Nanobody design against an Activator of Hsp90 ATPase homologue domain

Target, the Activator of Hsp90 ATPase homologue 1/2-like C-terminal domain-containing protein from Paenibacillaceae: MSDVGIKREIFIEAKPSTIFSYFTDAAKLCLWLGQQAKLEPAESGRIEIDMNGHDIVLGTFKTIDPYERIVFTWGWKGSDVHPPGSSIVDIALKPDAGGTWLHLQHSSVPESERECHEDGWNRNLPQLRDVLTNDGTIGQGA

Starting nanobody: DVQLQASGGGSVQAGGSLRLSCVASQNTSDFFAAGWYRQVPGSQRERVALIGRGAAIYAGSVEGRFTISRDNAKNSIYLQMNNLKPEDSAVYYCRAYRGGSYWGQGTQVTVSS

In silico complex, binder last:
Amino acid sequence: MSDVGIKREIFIEAKPSTIFSYFTDAAKLCLWLGQQAKLEPAESGRIEIDMNGHDIVLGTFKTIDPYERIVFTWGWKGSDVHPPGSSIVDIALKPDAGGTWLHLQHSSVPESERECHEDGWNRNLPQLRDVLTNDGTIGQGA
Amino acid sequence: DVQLQASGGGSVQAGGSLRLSCVASQNTSDFFAAGWYRQVPGSQRERVALIGRGAAIYAGSVEGRFTISRDNAKNSIYLQMNNLKPEDSAVYYCRAYRGGSYWGQGTQVTVSS
């Protein structure tokens, strides 16, 4: 049932400190999520992410535990259904051999918006992994 | 399925400028990010610059001298390289990200003192 929220996990071949900076630095965040952001990465600090020129995420940081955990609220500017601050994104970073497991939980998402947020995370989390993976492979076709 | 064609390399004296171009076979508006990497023989490829949909980051060694940009109307990604140093000599590769990543062929940059 939807009351447990959206849960995802992904392995990223990067250190927790590197991944953490892609959630707390606006320029780095926008390499994988949205196009412009204003971030105040401290407890109660503001979050504003312009996703595409129309859809703007507004929220606040709740927990900033370097390089282990980031919790922030989420919601859409001008939305009655999913207003600013009404849902919660909880990121945990767990080091493991060769990289880091990222665990994401997005709770209190309205049921009517669950599928689109699941689709968003299914798209955006691999983008984060891809920009952080330094494989050196030449992209010429075989 | 995305093909990238890099160009604009060449030889230049230290202090000079070059502009690298990378033309994509598909709409660059579909890429969530794109970048330039460089490699000298015997070393791993290093990221020089990466641009998302609106923001860019740079390696510390090139910050203030290089500028990455994208022009989606021309399906192109650019690297403007100013105040070039011999240490910037390398093969430069563009990279684009859309459900994985794609690399262009390298273009040689040679900076002589």

Residues are numbered sequentially along each chain, not by an antibody scheme. The site on the target comprised helical residues from Tyr22 to Trp32 and Pro126 to Leu132, strand residues Gln35 and Gln36, and a loop from Thr133 to Gln140. All structures and all effects on binding were computed rather than measured. Every mutation was in the nanobody, and each trial was compared with the working design, the best up to that point.

The first trial was Phe32→Asn/Gly100→Arg. Phe32, in CDR1, lay against target Gln127 and Val131, and the backbone of Gly100, in CDR3, hydrogen-bonded to target Asp130. The pair was predicted to be strongly deleterious. The complex could not be modelled reliably, and either losing the ring or crowding the glycine's position could have been responsible.

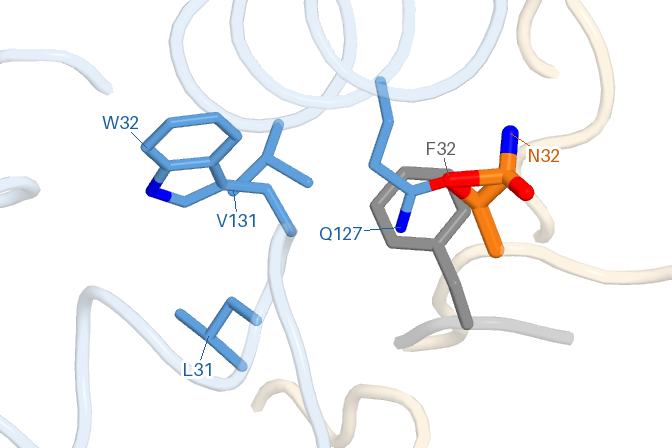
Phe32→Asn near target Gln127 and Val131, with the old side chain gray, the new one orange and target residues blue. Here and below, any dashes link polar atoms that lie close in one sampled model; the description keeps to bonds found in a majority of the models.

Arg95→Pro replaced a CDR3 residue that formed a salt bridge with target Asp135. The variant came out behind in the prediction. Proline made no lasting contact with the target, probably because it has neither the reach nor the hydrogen-bond donors of arginine.

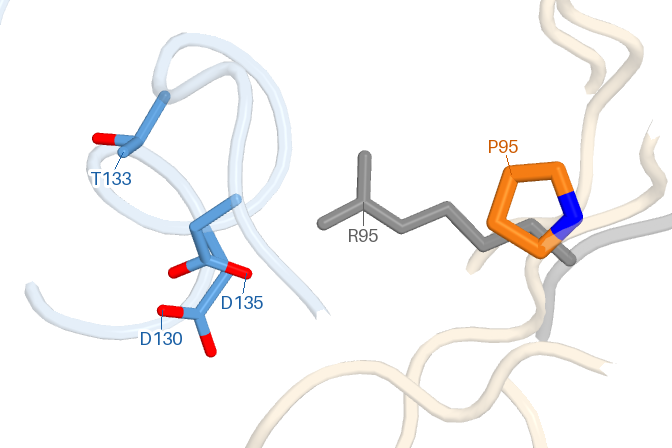
Arg95→Pro near target Asp130, Thr133 and Asp135.

Ile57→Tyr changed a CDR2 residue resting on target Ala27 and Leu31. This was a much poorer predicted binder. No trustworthy binding position emerged, suggesting that the ring was too large for the space against this helix.

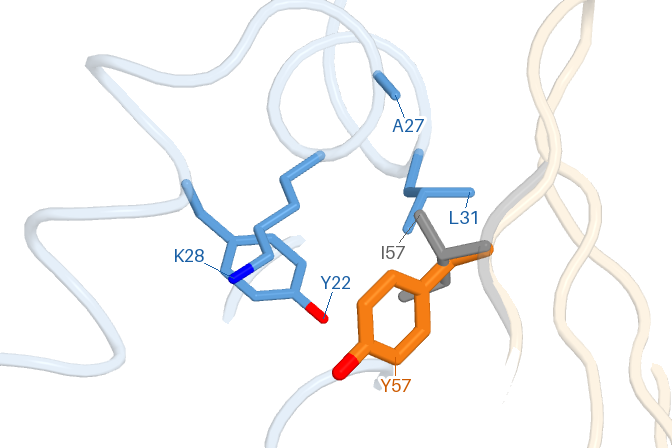
Ile57→Tyr, overlaid on the earlier design's pose, near target Ala27, Lys28 and Leu31.

Arg95→Glu reversed the charge of the side chain paired with target Asp135. It was predicted to weaken binding greatly. The model found no dependable arrangement, plausibly because glutamate would be repelled by target Asp135 and Asp130.

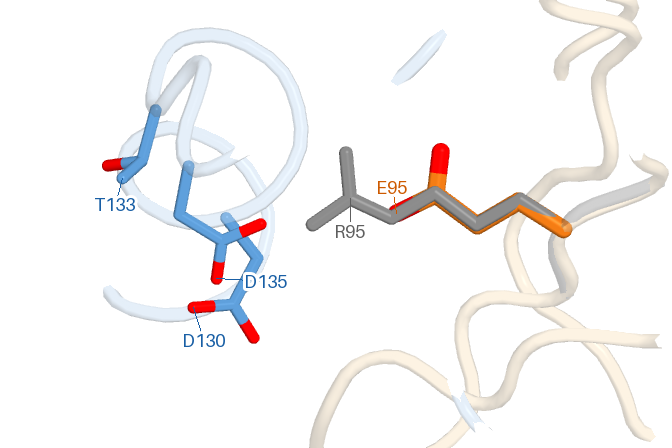
Arg95→Glu, overlaid on the earlier design's pose, near target Asp130 and Asp135.

Gly54→Lys added a side chain in CDR2, where glycine only grazed target Gln35. The mutation was predicted to be beneficial and entered the working design. Lysine lay along target Gln35 and Gln36, its length apparently reaching a polar surface that glycine left uncovered.

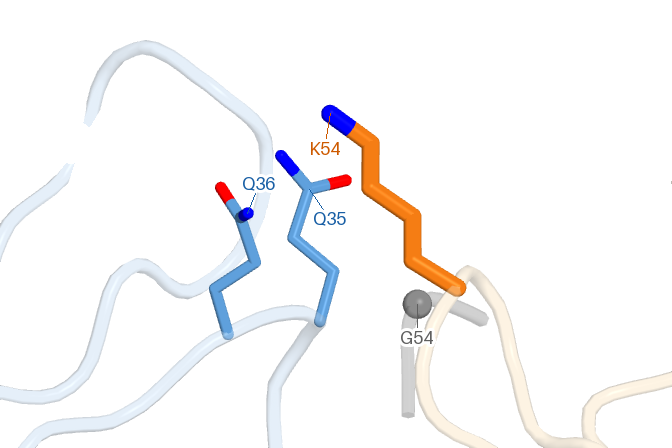
Gly54→Lys beside target Gln35 and Gln36.

Lys54→Gln/Ala56→Phe altered that lysine, with its contacts to target Gln35 and Gln36, and a CDR2 alanine that brushed target Ala27. The variant was expected to be a far weaker binder. Its placement on the target was uncertain, and the effect of replacing lysine could not be separated from that of adding a bulky ring.

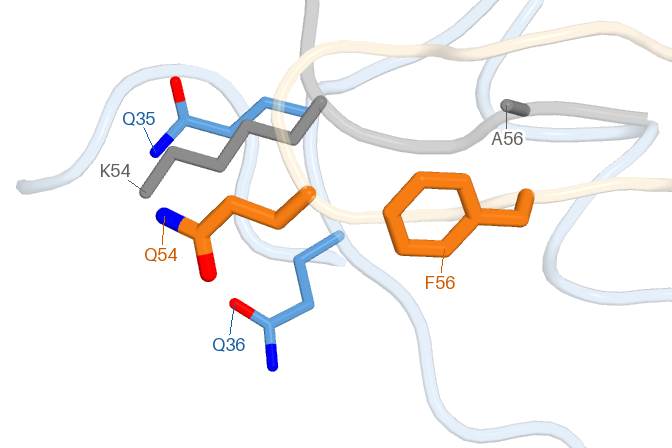
Lys54→Gln/Ala56→Phe near target Gln35 and Gln36.

Gly100→Tyr changed the glycine whose backbone bonded to target Asp130. It came out far behind in the prediction. The bond was gone, and tyrosine found no stable contact in its place. As with the earlier arginine, a large side chain may have been incompatible with the loop's shape or its close approach to the target.

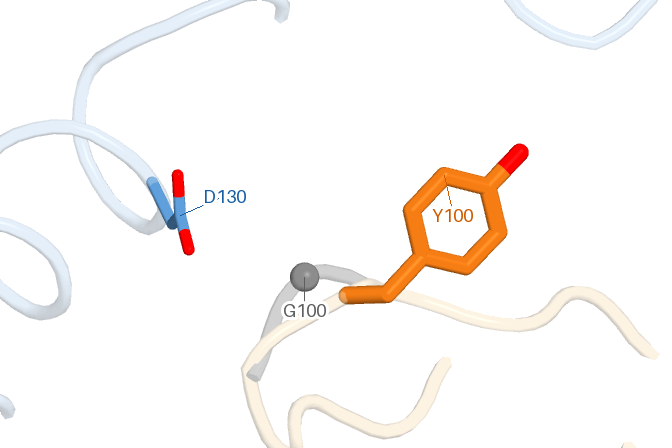
Gly100→Tyr near target Asp130.

Ile57→Val/Tyr97→Phe trimmed two side chains. Ile57 now touched target Ala27, Lys28 and Leu31, while Tyr97, in CDR3, covered target Asp130 and Val131. Together the mutations were predicted to strengthen binding, and both were kept. Each new residue retained the same partners, but the nanobody shifted: its framework Arg45 gained a backbone hydrogen bond with target Asn134, and its Leu50 left target Val131. The smaller side chains may have allowed a better seating, though neither could be credited alone.

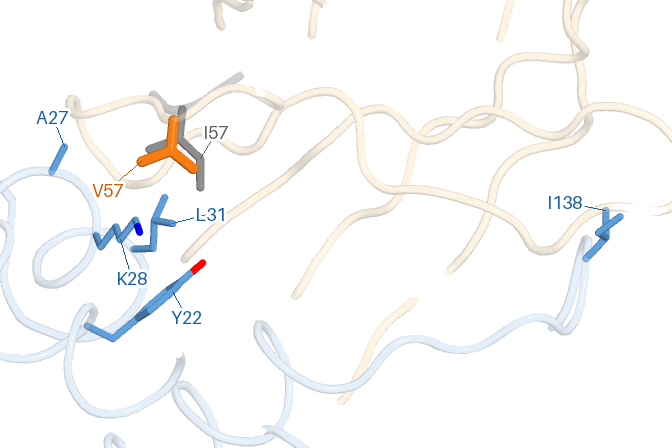
Ile57→Val near target Ala27, Lys28 and Leu31.

Lys54→Pro replaced the lysine, which at this stage leaned on target Gln36. The prediction was strongly deleterious. Proline only skimmed target Gln35, and its rigid ring may also have distorted the CDR2 turn.

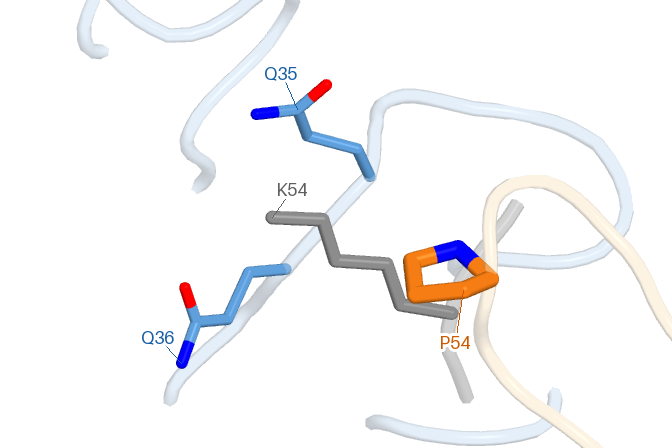
Lys54→Pro beside target Gln35 and Gln36.

Lys54→Gly/Val57→Ile restored two starting residues, replacing the lysine on target Gln36 and the valine on target Ala27, Lys28 and Leu31. The result was a poorer predicted binder. Isoleucine kept valine's partners, whereas glycine hardly reached target Gln35. This agreed with the earlier gain from lysine, although isoleucine may have contributed too.

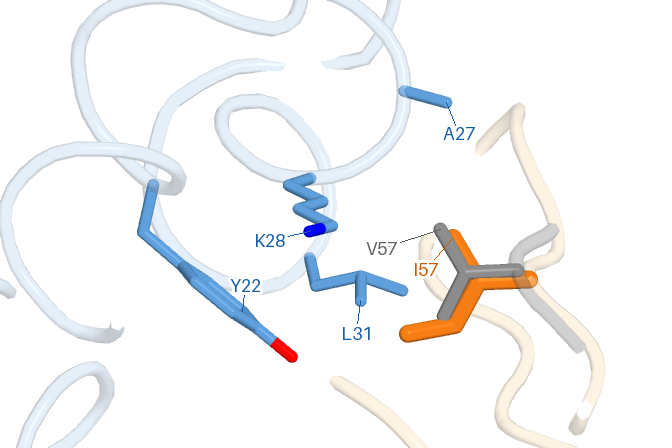
Val57→Ile near target Ala27, Lys28 and Leu31.

Tyr102→Trp enlarged a CDR3 residue that had no consistent contact with the target. It was predicted to be neutral and was not retained. Tryptophan did not engage the target either, which probably explains the lack of effect.

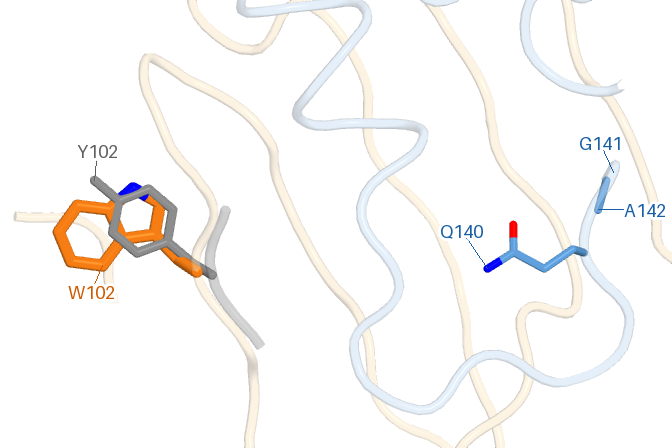
Tyr102→Trp near target Gln140, Gly141 and Ala142.

Phe97→Asn exchanged the ring over target Asp130 and Val131 for a small polar group. It was predicted to weaken binding. Asparagine hydrogen-bonded to target Asp130 but no longer covered Val131. Nanobody Phe32 and Arg95 also gained contacts with Asp130, while nanobody Arg45, Arg47 and Arg53 lost theirs with target Asn134, Tyr22 and Gln35, respectively. The new hydrogen bonds apparently could not compensate for these losses and the missing nonpolar packing.

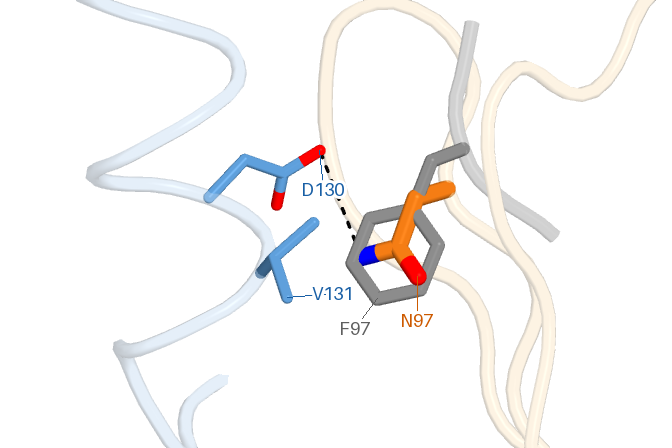
Phe97→Asn beside target Asp130 and Val131.

Ala55→Val enlarged a CDR2 residue that sat on target Ala27. The variant came out ahead in the prediction and became the working design. Valine also reached target Cys30 and Gln36, and nanobody Lys54 regained target Gln35, although nanobody Arg45 lost its bond to target Asn134. The branched side chain probably filled spare room between the target's helix and strand.

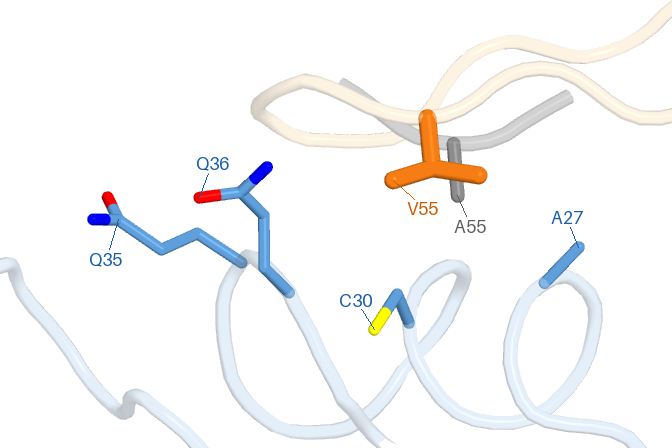
Ala55→Val among target Ala27, Cys30 and Gln36.

Phe32→Tyr/Gly99→Asp changed the ring on target Gln127 and Val131, along with a CDR3 glycine at the fringe of target Asp130. The variant was expected to be a stronger binder, and both mutations were carried forward. Tyrosine kept the old contacts, added packing against target Trp32 and hydrogen-bonded to the backbone of target Gln127. Asp99 had no persistent partner on the target, and nanobody Gly100 lost its bond to target Asp130. The contacts pointed to tyrosine as the likelier source of the gain, but it was not tested alone.

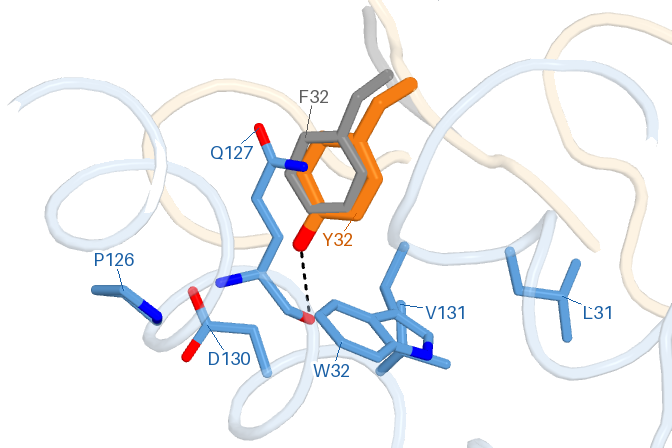
Phe32→Tyr near target Trp32, Gln127 and Val131.

Val57→Ala shortened the side chain lying on target Ala27, Lys28 and Leu31. Predicted binding was essentially unchanged, and valine stayed. Alanine touched only Ala27, suggesting that the other contacts contributed little in this design.

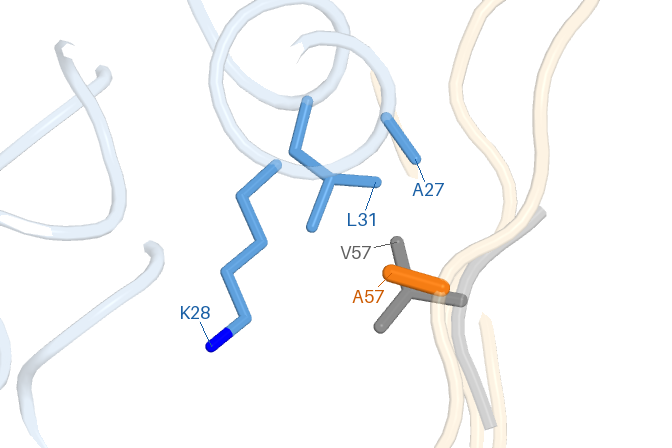
Val57→Ala near target Ala27, Lys28 and Leu31.

Ala56→Val/Ser101→Gly changed the alanine at the edge of target Ala27 and a CDR3 serine joined to target Thr137 by a hydrogen bond between their backbones. The pair was predicted to be neutral and was not adopted. Valine remained peripheral, and glycine lost the bond, only brushing target Asp130. Nanobody Arg47 traded its hydrogen bonds to target Tyr22 and the Val131 backbone for bonds to Asn134 and the Leu132 backbone. The contacts did not reveal why these changes balanced out.

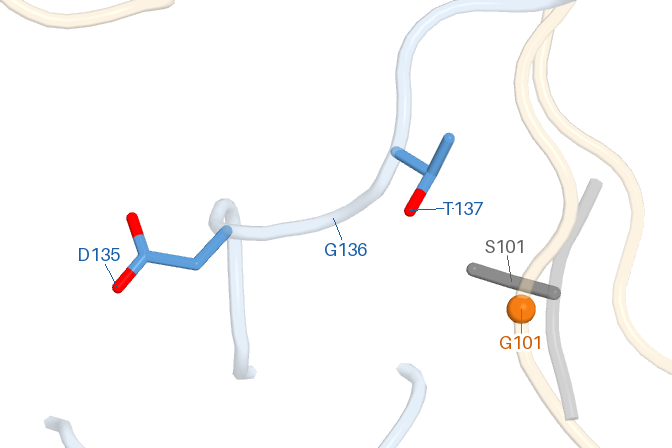
Ser101→Gly near target Asp135, Gly136 and Thr137.

The best design overall carried Phe32→Tyr/Gly54→Lys/Ala55→Val/Ile57→Val/Tyr97→Phe/Gly99→Asp. It was a far better predicted binder than the starting nanobody, with a confidently modelled interface.

Final nanobody: DVQLQASGGGSVQAGGSLRLSCVASQNTSDFYAAGWYRQVPGSQRERVALIGRKVAVYAGSVEGRFTISRDNAKNSIYLQMNNLKPEDSAVYYCRAFRDGSYWGQGTQVTVSS

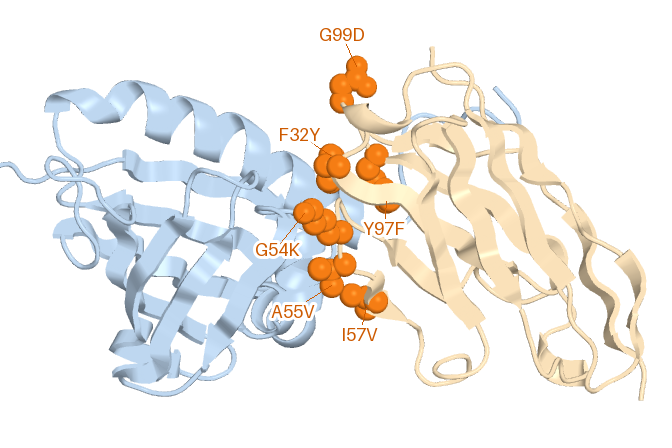
The final complex, with the target pale blue, the nanobody pale orange and side chains that differ from the start as orange spheres.

The predictions favored aromatic rings at nanobody positions 32 and 97, covering the target helix around Gln127, Asp130 and Val131, with tyrosine at 32 also offering a hydrogen bond. In CDR2 they favored the long side chain of Lys54 along target Gln35 and Gln36, valine at 55 against target Ala27, and a compact aliphatic residue at 57 facing the same helix. Arginine was preferred at 95, where it ultimately hydrogen-bonded to the backbone of target Thr133 and Asp135. Nanobody Arg47, Leu50 and Trp103 also supported the modelled interface but were never varied, while positions 101 and 102 tolerated the changes tried.

The predictions argued against proline at nanobody positions 54 and 95, a negative charge at 95, a large ring at 57, bulk in place of Gly100, and trading the ring at 97 for a small polar side chain.